Reading an antibody interface one round at a time

The target is a fatty acid kinase subunit A-like middle domain-containing protein, or one domain of it, from unclassified Candidatus Omnitrophota: MITKYALEFILHSKDSSPEIIKNSLAEFGNGLVVSLDSTQKENCNYRVSMITEDPTLVFDLCSQLGRIRSVKVQEAVV

The starting binder is an antibody Fv with heavy and light variable domains: VH: QVQLVQSGAEMKKPGASVKVSCKASGYNFLYFAIHWVRQAPGQGLEWMGWIYALIDKANYAQKFQDWVTMTRDTSINTAYMELRLRSDDTAVYYCARLKGDGSTEKRDDWGQGTLVTVSS VL: DIQMTQSPSFLSASVGDRVTITCRASQGIGNDLAWYQQKPGKAPKLLIYAASILQRGVPSRFGGSGSGTEFTLTISSLQPEDFATYYCQQTYSMLKTFGPGTKVEIK

Here is the predicted structure of the unmutated complex.
């Protein structure tokens, strides 16, 4: 049985876009949502949420795109 | 247009290694995985693994864990699959960019296939 | 790895027939199931993803259904260009698995 995780975090990236982030993460999970973080005053903060089997891989990828903050990880209910 | 162009056919003996290349164009190579899929003559498709260009990270099907290596060279937008051949490894080897889940849907893109023939 | 099976392995059909192919997964995979078509000498082509969504450019005679562990590909009226081998693929895991294939031949 493969365990899935609900993952939510803020990605700060000056060289990215919602499209780049979505394309980069599309194969690592489901329910991917990427939006500008309206609670932050800076235009470079993206709120990311998804279901994944490997949060570490997602973080490895995202660390190449920018800085990761405000991480929440929970085991997903199937 | 997205293209995946693979290296040419190979004829090898058991115990030799083969390294198949897959050159990508028409999209940003860094932000997508390249999958490797093989098909022995008259048989079905067998997923081998994928490599993600941005992080140089590969994941392999359990069957291939110990004898296949997937790499890439981002300076020339090229992925590689290398394996040490046994007599039952004759197959066409495909690279592919497969459709992922997400709001920016892409079509699947496949290389033309590389026939690797293993003969004694 | 998640195991996939298909039935039948082979079927013979006439132009105009309704064709149904079944795929089963060894565990629940939600709707994370794709169908591919492959003609001899060619690379596979995606037909359906998310169990039931037609890829752009795929004729409406193709349909997919199912969830969990059982999935069906249907061709409502078989055309000459549909004689091919069809593979399901689970996309629930990052470690993908193809089914063994179903060959559809002309009667």
């Amino acid at each position: 049985m493969i365990t899935k995780y609900a993952l939510e975090f803020i990605l700060h990236s000056k060289d990215s876009s919602p499209e780049i982030i979505k394309n980069s993460l599309a194969e690592f999970g489901n329910g991917l949502v990427v939006s500008l973080d309206s609670t932050q005053k800076e235009n470079c903060n993206y709120r990311v949420s998804m279901i994944t089997e490997d949060p570490t891989l997602v973080f490895d990828l995202c660390s190449q795109l920018g800085r990761i903050r405000s991480v929440k990880v929970q085991e997903a209910v199937v | 247009q997205v293209q995946l162009v693979q290296s040419g056919a190979e004829m090898k003996k058991p115990g030799a290694s083969v390294k198949v290349s897959c050159k990508a164009s028409g999209y940003n190579f860094l932000y997508f995985a390249i999958h490797w899929v093989r098909q022995a003559p008259g048989q079905g498709l067998e997923w081998m693994g994928w490599i993600y260009a941005l992080i140089d990270k590969a994941n392999y099907a359990q069957k291939f864990q110990d004898w296949v290596t997937m790499t890439r060279d981002t300076s020339i937008n090229t992925a590689y699959m290398e394996l040490r051949l046994r007599s039952d490894d004759t197959a066409v080897y495909y690279c592919a960019r497969l459709k992922g889940d997400g709001s920016t849907e892409k079509r699947d893109d496949w290389g033309q296939g590389t026939l690797v023939t293993v003969s004694s | 790895d998640i195991q996939m099976t298909q039935s039948p392995s082979f079927l013979s059909a006439s132009v105009g027939d309704r064709v149904t192919i079944t795929c089963r997964a060894s565990q629940g995979i939600g709707n994370d199931l794709a169908w591919y078509q492959q003609k001899p000498g060619k690379a596979p082509k995606l037909l359906i993803y998310a169990a039931s969504i037609l890829q752009r450019g795929v004729p409406s005679r193709f349909g997919g259904s199912g969830s969990g562990t059982e999935f069906t590909l249907t061709i409502s009226s078989l055309q000459p260009e549909d004689f091919a081998t069809y593979y399901c693929q689970q996309t629930y895991s990052m470690l993908k698995t193809f089914g063994p294939g179903t060959k559809v031949e002309i009667k």

The target site includes one helical stretch from Ile20 to Ala26 and another carrying Leu57, Asp60, Leu61, Gln64 and Leu65. Its loops supply Ile2, Lys4, Glu27, Phe28, Asn30, Leu32, Glu53 and Asp54. At the start, the heavy chain covers both helices and the loop around target Phe28, while the light chain reaches target Ile2, Lys4, Asn30 and the region around Glu53.

All structures and binding outcomes here come from prediction, and none has been measured. Numbering runs sequentially along each chain, without an antibody numbering scheme. Each round is compared with the parent, the best design so far.

Round 1 makes heavy Gly102Glu and Glu105Asp with light Asp32Asn and Tyr92Phe, and the modelled interaction gets stronger. Heavy Glu102 reaches where glycine had no steady contact, packing against target Asn30 and hydrogen bonding to the backbone of Gly31 and Leu32. Heavy Asp105 only grazes the target, light Asn32 gives up a hydrogen bond to target Asn30, and light Phe92 holds target Lys4 as tyrosine did. The added reach may explain the gain, though no substitution is isolated. All four enter the parent.

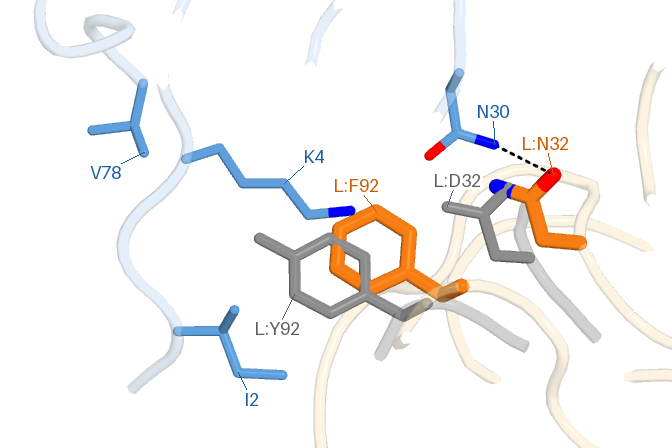
Light Tyr92Phe and Asp32Asn near target Ile2, Lys4 and Asn30, with old side chains gray, new ones orange and target residues blue. Throughout, dashed lines are the polar contacts of just the one model drawn; the text goes by what most predictions agree on, which may be fewer bonds.

Round 2 combines heavy Ile34Met, Glu102Gln and Ser103Ala with light Met94Leu, and the score is about level. Heavy Gln102 trades its hydrogen bonds for packing on target Ala26 and Leu32, and light Leu94 loses touch with target Asp54 and Leu57. Heavy positions 34 and 103 make little or no contact. Gains and losses could be cancelling, and the parent stays.

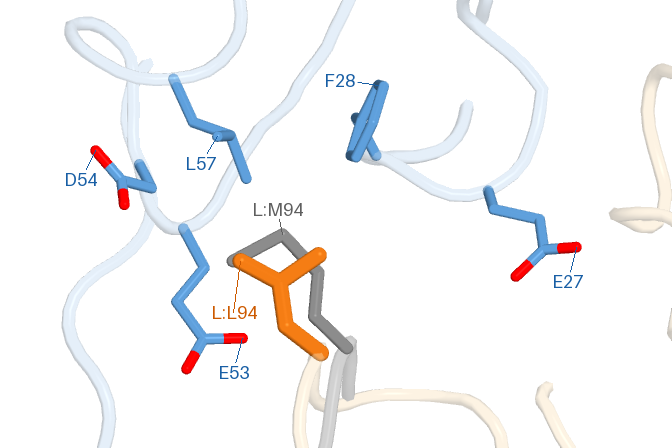
Light Met94Leu beside target Phe28, Glu53, Asp54 and Leu57.

Round 3 brings heavy Tyr52Trp, Glu102Pro and Asp105Phe with light Phe92Pro. The result is expected to be a much weaker binder. The antibody cannot be placed reliably, so there are no new contacts to read. Tryptophan may crowd target Ser24, Phe28 and Leu61, and two prolines may distort the binding loops. The set is dropped.

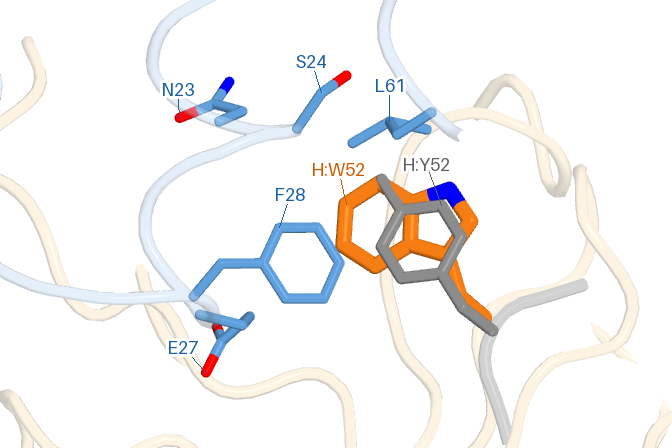
Heavy Tyr52Trp with target Ser24, Phe28 and Leu61.

Round 4 tries heavy Ser103Ala alone, which is superior by the score and is carried forward. Both residues merely brush target Asn23 and Ala26, so contacts do not explain the gain. Alanine might favor a useful loop shape.

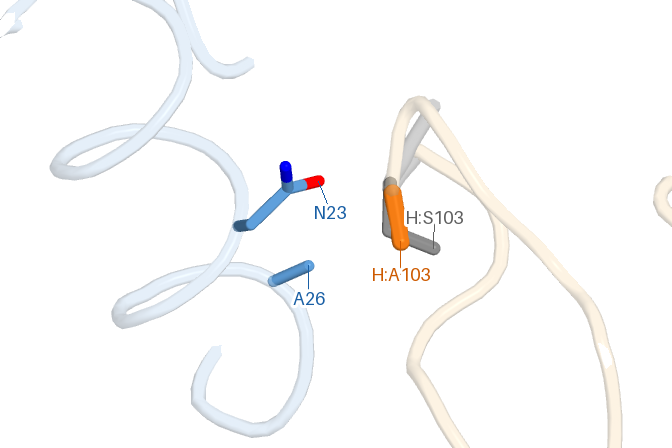
Heavy Ser103Ala next to target Asn23 and Ala26.

In round 5, heavy Tyr52Phe and Ile55Gly join light Phe92Gly, and the modelled interaction gets much weaker. Heavy Phe52 keeps its packing but cannot hydrogen bond to the backbone of target Ser24. The glycines strip away packing on target Asp60 and Leu61 at heavy 55, and on target Ile2 and Lys4 at light 92. Uncovering both patches is a plausible cause, and nothing is kept.

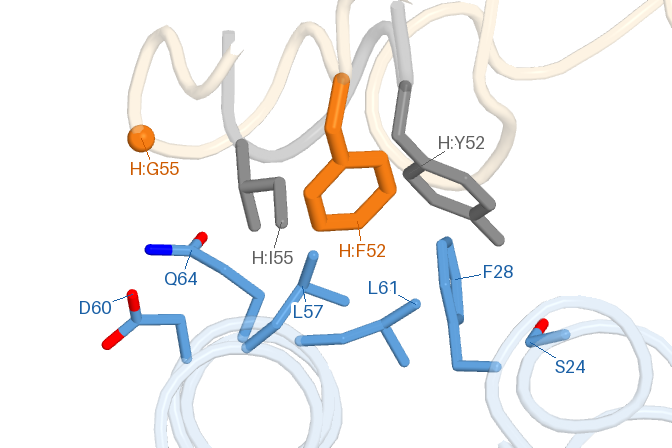
Heavy Tyr52Phe and Ile55Gly facing target Ser24, Phe28, Asp60 and Leu61.

Round 6 introduces heavy Tyr52Ser and Lys57Arg with light Lys96Arg, and this design is expected to be a stronger binder. Heavy Ser52 retains only the contact with target Phe28, so tyrosine's hydrogen bond is apparently dispensable. Heavy Arg57, like lysine, packs on target Leu57 and forms a salt bridge with Asp60, while light Arg96 loses lysine's bridge to target Glu27. Heavy Tyr31 gains packing on target Ile20 and a backbone hydrogen bond with Ser24, perhaps because the smaller serine lets it settle closer. All three pass into the parent.

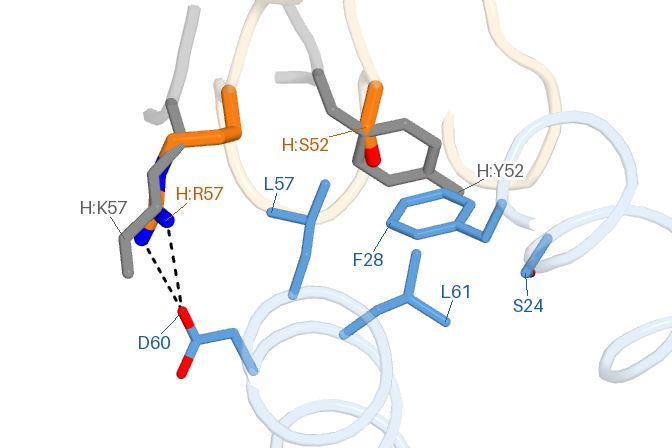
Heavy Tyr52Ser and Lys57Arg with target Phe28, Leu57 and Asp60.

Round 7 tests light Met94Leu by itself, and it is inferior by the score. Leucine keeps methionine's contacts with target Phe28 and Glu53 and adds Leu57. However, heavy Tyr31 loses its bond to target Ser24, and heavy Ala33 and Trp50 stop packing on target Glu27. The branched side chain may shift the whole fit, so methionine stays.

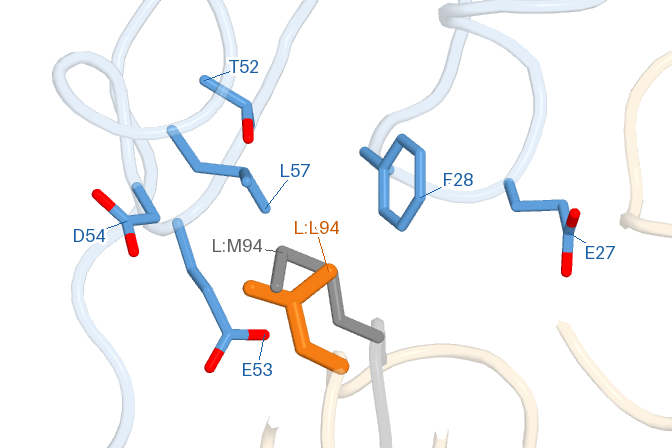
Light Met94Leu among target Phe28, Glu53 and Leu57.

With heavy Leu54Val in round 8, the modelled interaction is essentially unchanged. The shorter valine still covers target Leu61 and Gln64 but misses Leu65, suggesting that this last contact is worth little. The parent keeps leucine.

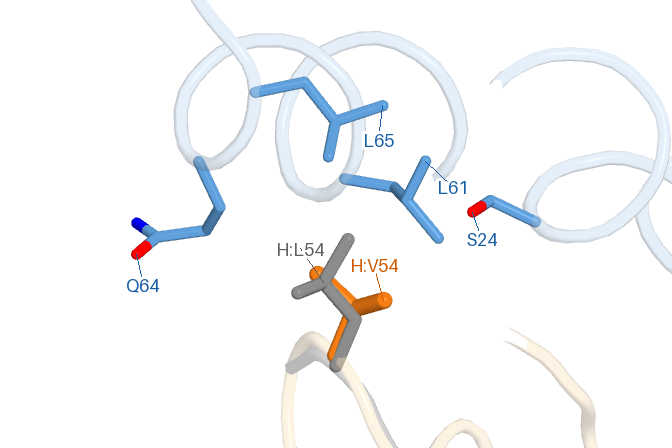
Heavy Leu54Val against target Leu61, Gln64 and Leu65.

Round 9 makes heavy Asp56Asn, Glu102Tyr and Arg107Asn with light Thr91Ser, giving what is expected to be a weaker binder. Heavy 56 stays out of contact, and heavy Tyr102 gains a hold on target Asn30 and Gly31. But heavy Asn107 loses arginine's salt bridge to target Glu27 and hydrogen bond to the Asn23 backbone, and light Ser91 loses a backbone bond to target Asn30. These losses probably outweigh the gain, and the parent stands.

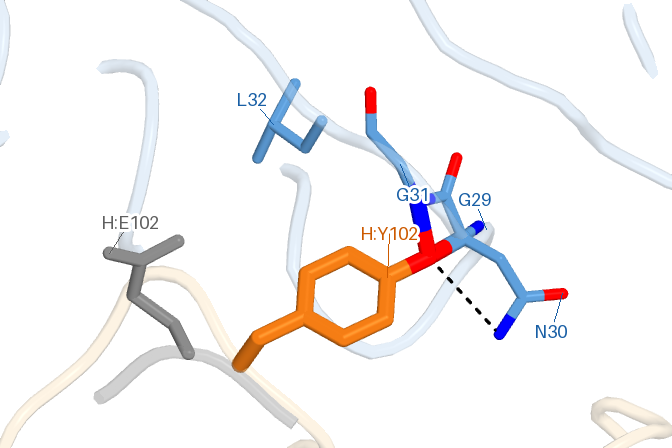
Heavy Glu102Tyr beside target Asn30, Gly31 and Leu32.

Round 10 pairs heavy His35Tyr with light Ser93Arg and Arg96Lys, and the design is far inferior by the score. Heavy Tyr35 still hydrogen bonds to target Glu27, light Arg93 turns a hydrogen bond with target Glu53 into a salt bridge, and light 96 remains marginal. These contacts hardly explain the drop. Added bulk may disturb the fit, since heavy Ala33 and Trp50 no longer pack on target Glu27. None is retained.

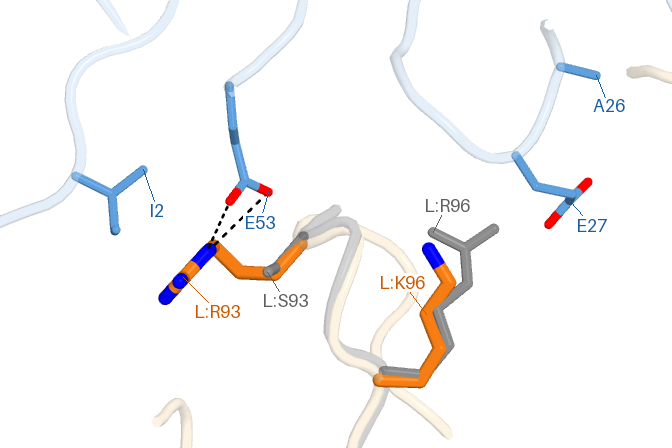
Light Ser93Arg and Arg96Lys near target Ile2, Glu27 and Glu53.

In round 11, with heavy Tyr31Val, Leu54Arg and Arg107Lys plus light Ser93Asn, the modelled interaction gets much weaker. Heavy Val31 leaves target Ile20 and Ser24 for Asn23, and light Asn93 loses the bond to target Glu53. Heavy Lys107, although still positive, makes neither of arginine's contacts. Heavy Arg54 packs as leucine did but brings a charge to a largely nonpolar patch. Any of these could contribute, and all are discarded.

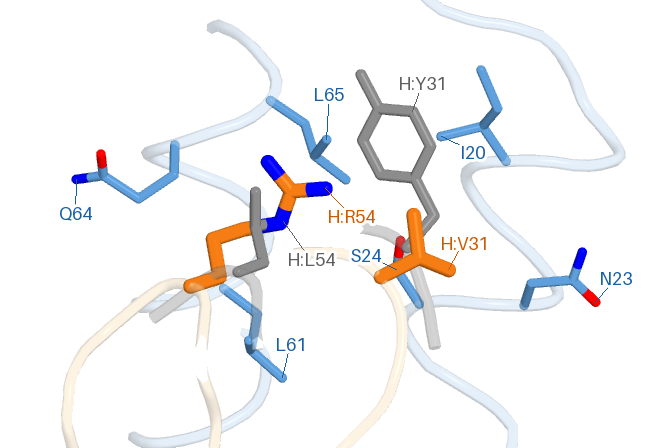
Heavy Leu54Arg and Tyr31Val with target Ile20, Asn23, Ser24, Leu61 and Leu65.

Round 12 makes heavy Ile55Phe, Arg57Pro and Asp105Leu, and a much weaker binder is expected. Heavy Phe55 picks up target Ser24 but leaves Asp60 and Gln64, while heavy Pro57 abandons target Leu57 and Asp60. Heavy 105 has no steady contact either way. A loosened hold on that helix is the likely cost, and the parent is unchanged.

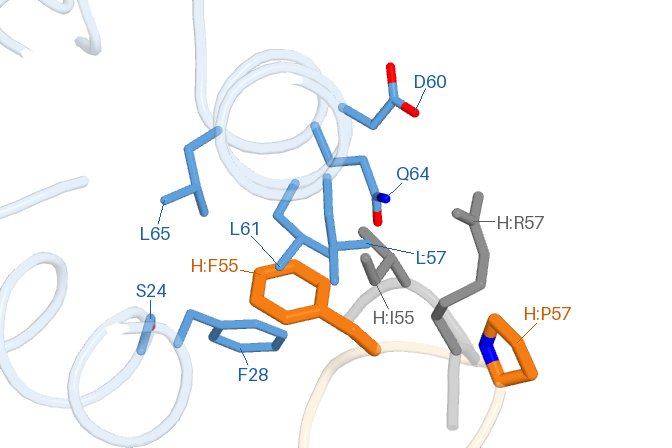
Heavy Ile55Phe and Arg57Pro with target Ser24, Phe28, Leu57, Asp60 and Leu61.

Heavy Tyr31Trp, alone in round 13, is inferior by the score and is set aside. Tryptophan keeps target Ile20 and adds Leu65, but the backbone bond with target Ser24 disappears, as does heavy-chain packing by Ala33, Trp50 and Ser52 around target Glu27 and Phe28. The larger ring may push its neighbors out of place.

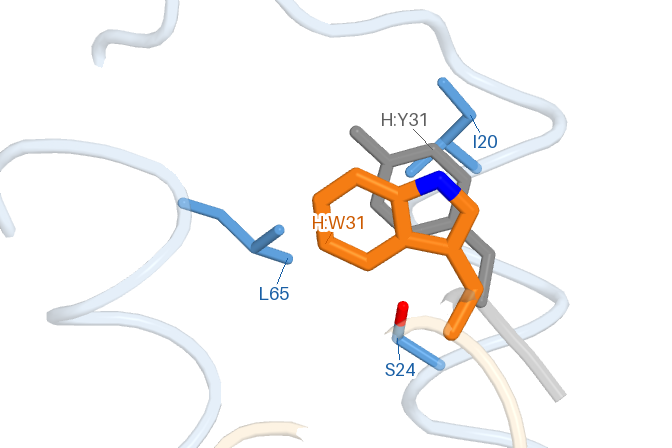
Heavy Tyr31Trp near target Ile20, Ser24 and Leu65.

Round 14 combines heavy Ser52His with light Gln55Phe and Met94Leu, and the modelled interaction gets weaker. Heavy His52 regains tyrosine's old contacts with target Ser24 and Leu61, while heavy Tyr31 loses its Ser24 bond. Light 55 stays clear of the target, and light Leu94 matches methionine's contacts. That leucine was unfavorable alone, so histidine cannot be assigned the loss. The parent remains.

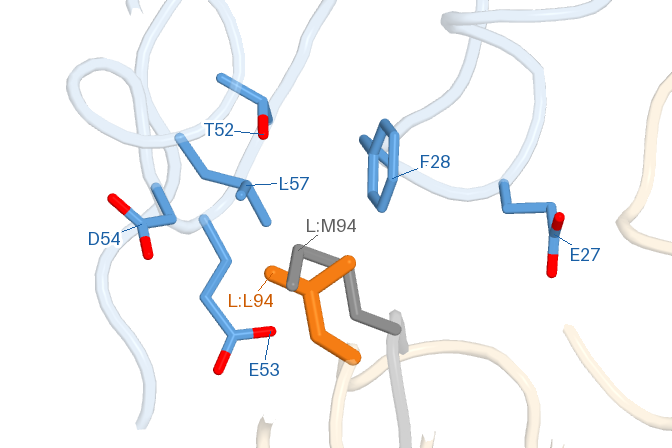
Light Met94Leu beside target Phe28 and Glu53.

Round 15 reverts one position with heavy Arg57Lys, and the score barely moves. Lysine keeps the salt bridge to target Asp60 without packing on Leu57. Arginine stays, though the gain in round 6 probably came from the other substitutions.

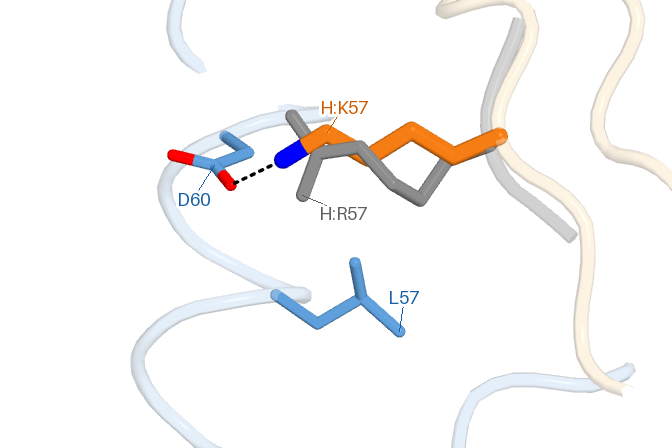
Heavy Arg57Lys with target Leu57 and Asp60.

Round 16 makes heavy Tyr31Asn and Arg57Gln with light Gln27Tyr, and the design is expected to bind about as well as the parent, which stays. Heavy Asn31 loses target Ile20 but keeps the Ser24 backbone bond, and heavy Gln57 keeps target Leu57 without the salt bridge. Light Tyr27 may compensate: where glutamine only grazed target Ile2, it packs on Met1 and Ile2 and hydrogen bonds to the latter's backbone.

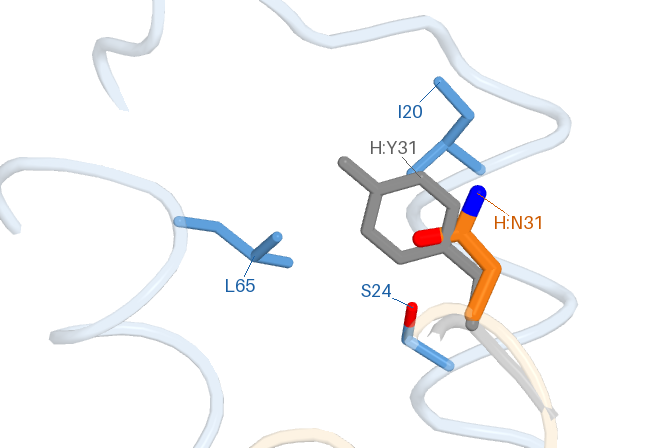
Heavy Tyr31Asn near target Ile20 and Ser24.

Round 17 brings heavy Trp50Tyr, Ile55Leu, Arg57Tyr and Asp101Glu, a set that is far inferior by the score. Heavy Tyr50 loses target Glu27, heavy Leu55 loses target Phe28, and heavy Tyr57 makes no steady contact. Heavy Glu101 exchanges its bond to target Asn30 for contacts including a salt bridge with Lys4, but approaches the like-charged Glu53. Thinner packing and repulsion may both matter, and the set is dropped.

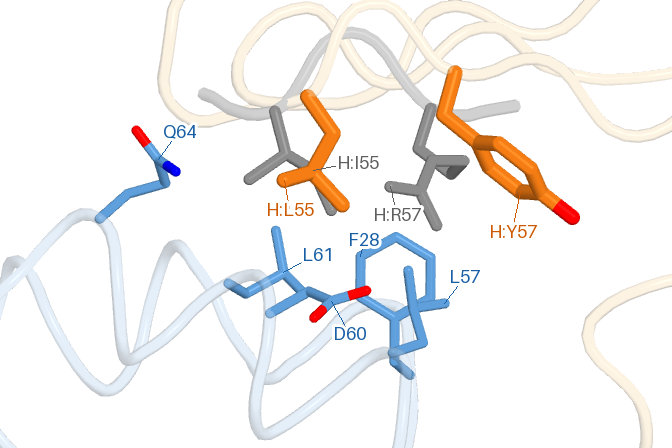
Heavy Ile55Leu and Arg57Tyr facing target Phe28, Leu57, Asp60 and Leu61.

With heavy Ala33Ser in round 18, the modelled interaction gets weaker, so alanine stays. Serine replaces packing on target Glu27 with a hydrogen bond, and heavy Tyr31 loses its bond to target Ser24. The new bond may not repay the cost of burying a hydroxyl.

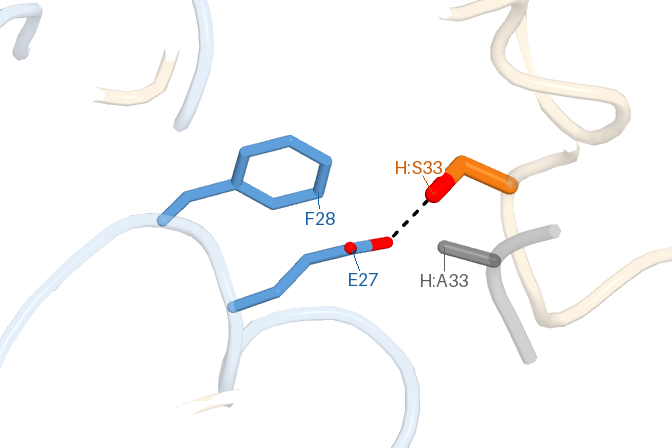
Heavy Ala33Ser beside target Glu27 and Phe28.

The best design comes from round 6. It carries heavy Tyr52Ser, Lys57Arg, Gly102Glu, Ser103Ala and Glu105Asp with light Asp32Asn, Tyr92Phe and Lys96Arg, and is expected to be a much stronger binder than the start, with a confidently modelled interface.

Its sequence is: VH: QVQLVQSGAEMKKPGASVKVSCKASGYNFLYFAIHWVRQAPGQGLEWMGWISALIDRANYAQKFQDWVTMTRDTSINTAYMELRLRSDDTAVYYCARLKGDEATDKRDDWGQGTLVTVSS VL: DIQMTQSPSFLSASVGDRVTITCRASQGIGNNLAWYQQKPGKAPKLLIYAASILQRGVPSRFGGSGSGTEFTLTISSLQPEDFATYYCQQTFSMLRTFGPGTKVEIK

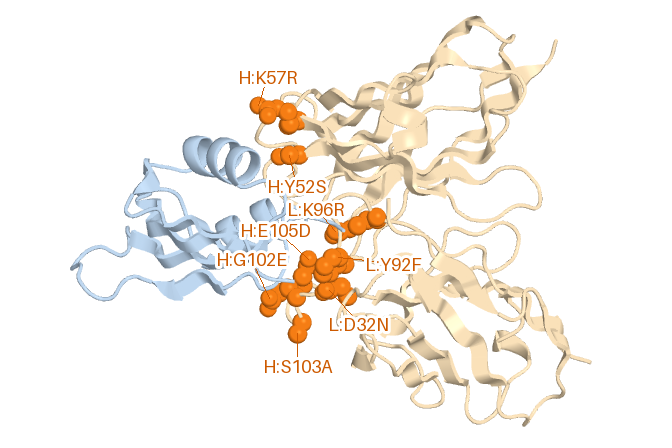
The final complex, with the target pale blue, the binder pale orange and side chains that differ from the start as orange spheres.

The predictions favor a close fit around target Glu27 and Phe28. Glu27 takes a hydrogen bond from heavy His35, a salt bridge from heavy Arg107 and packing from heavy Ala33. Phe28 is covered by heavy Trp50 and Ile55 and light Met94, with a small serine at heavy 52. The helix around target Leu61 suits aliphatic side chains at heavy 54 and 55, with arginine or lysine at heavy 57 facing Asp60. Heavy Asp101 bonds to target Asn30, light Phe92 packs on target Lys4, and light Ser93 bonds to target Glu53. Alanine is preferred to serine at heavy 103.

The predictions also favor preserving the backbone bond between heavy 31 and target Ser24, which is missing from every inferior variant of the best design, though it may simply mark a good fit. They disfavor tryptophan at heavy 31, serine at heavy 33 and leucine at light 94, each tested alone. On evidence from combined substitutions only, they also argue against replacing heavy Arg107 or putting glycine or proline at packing positions.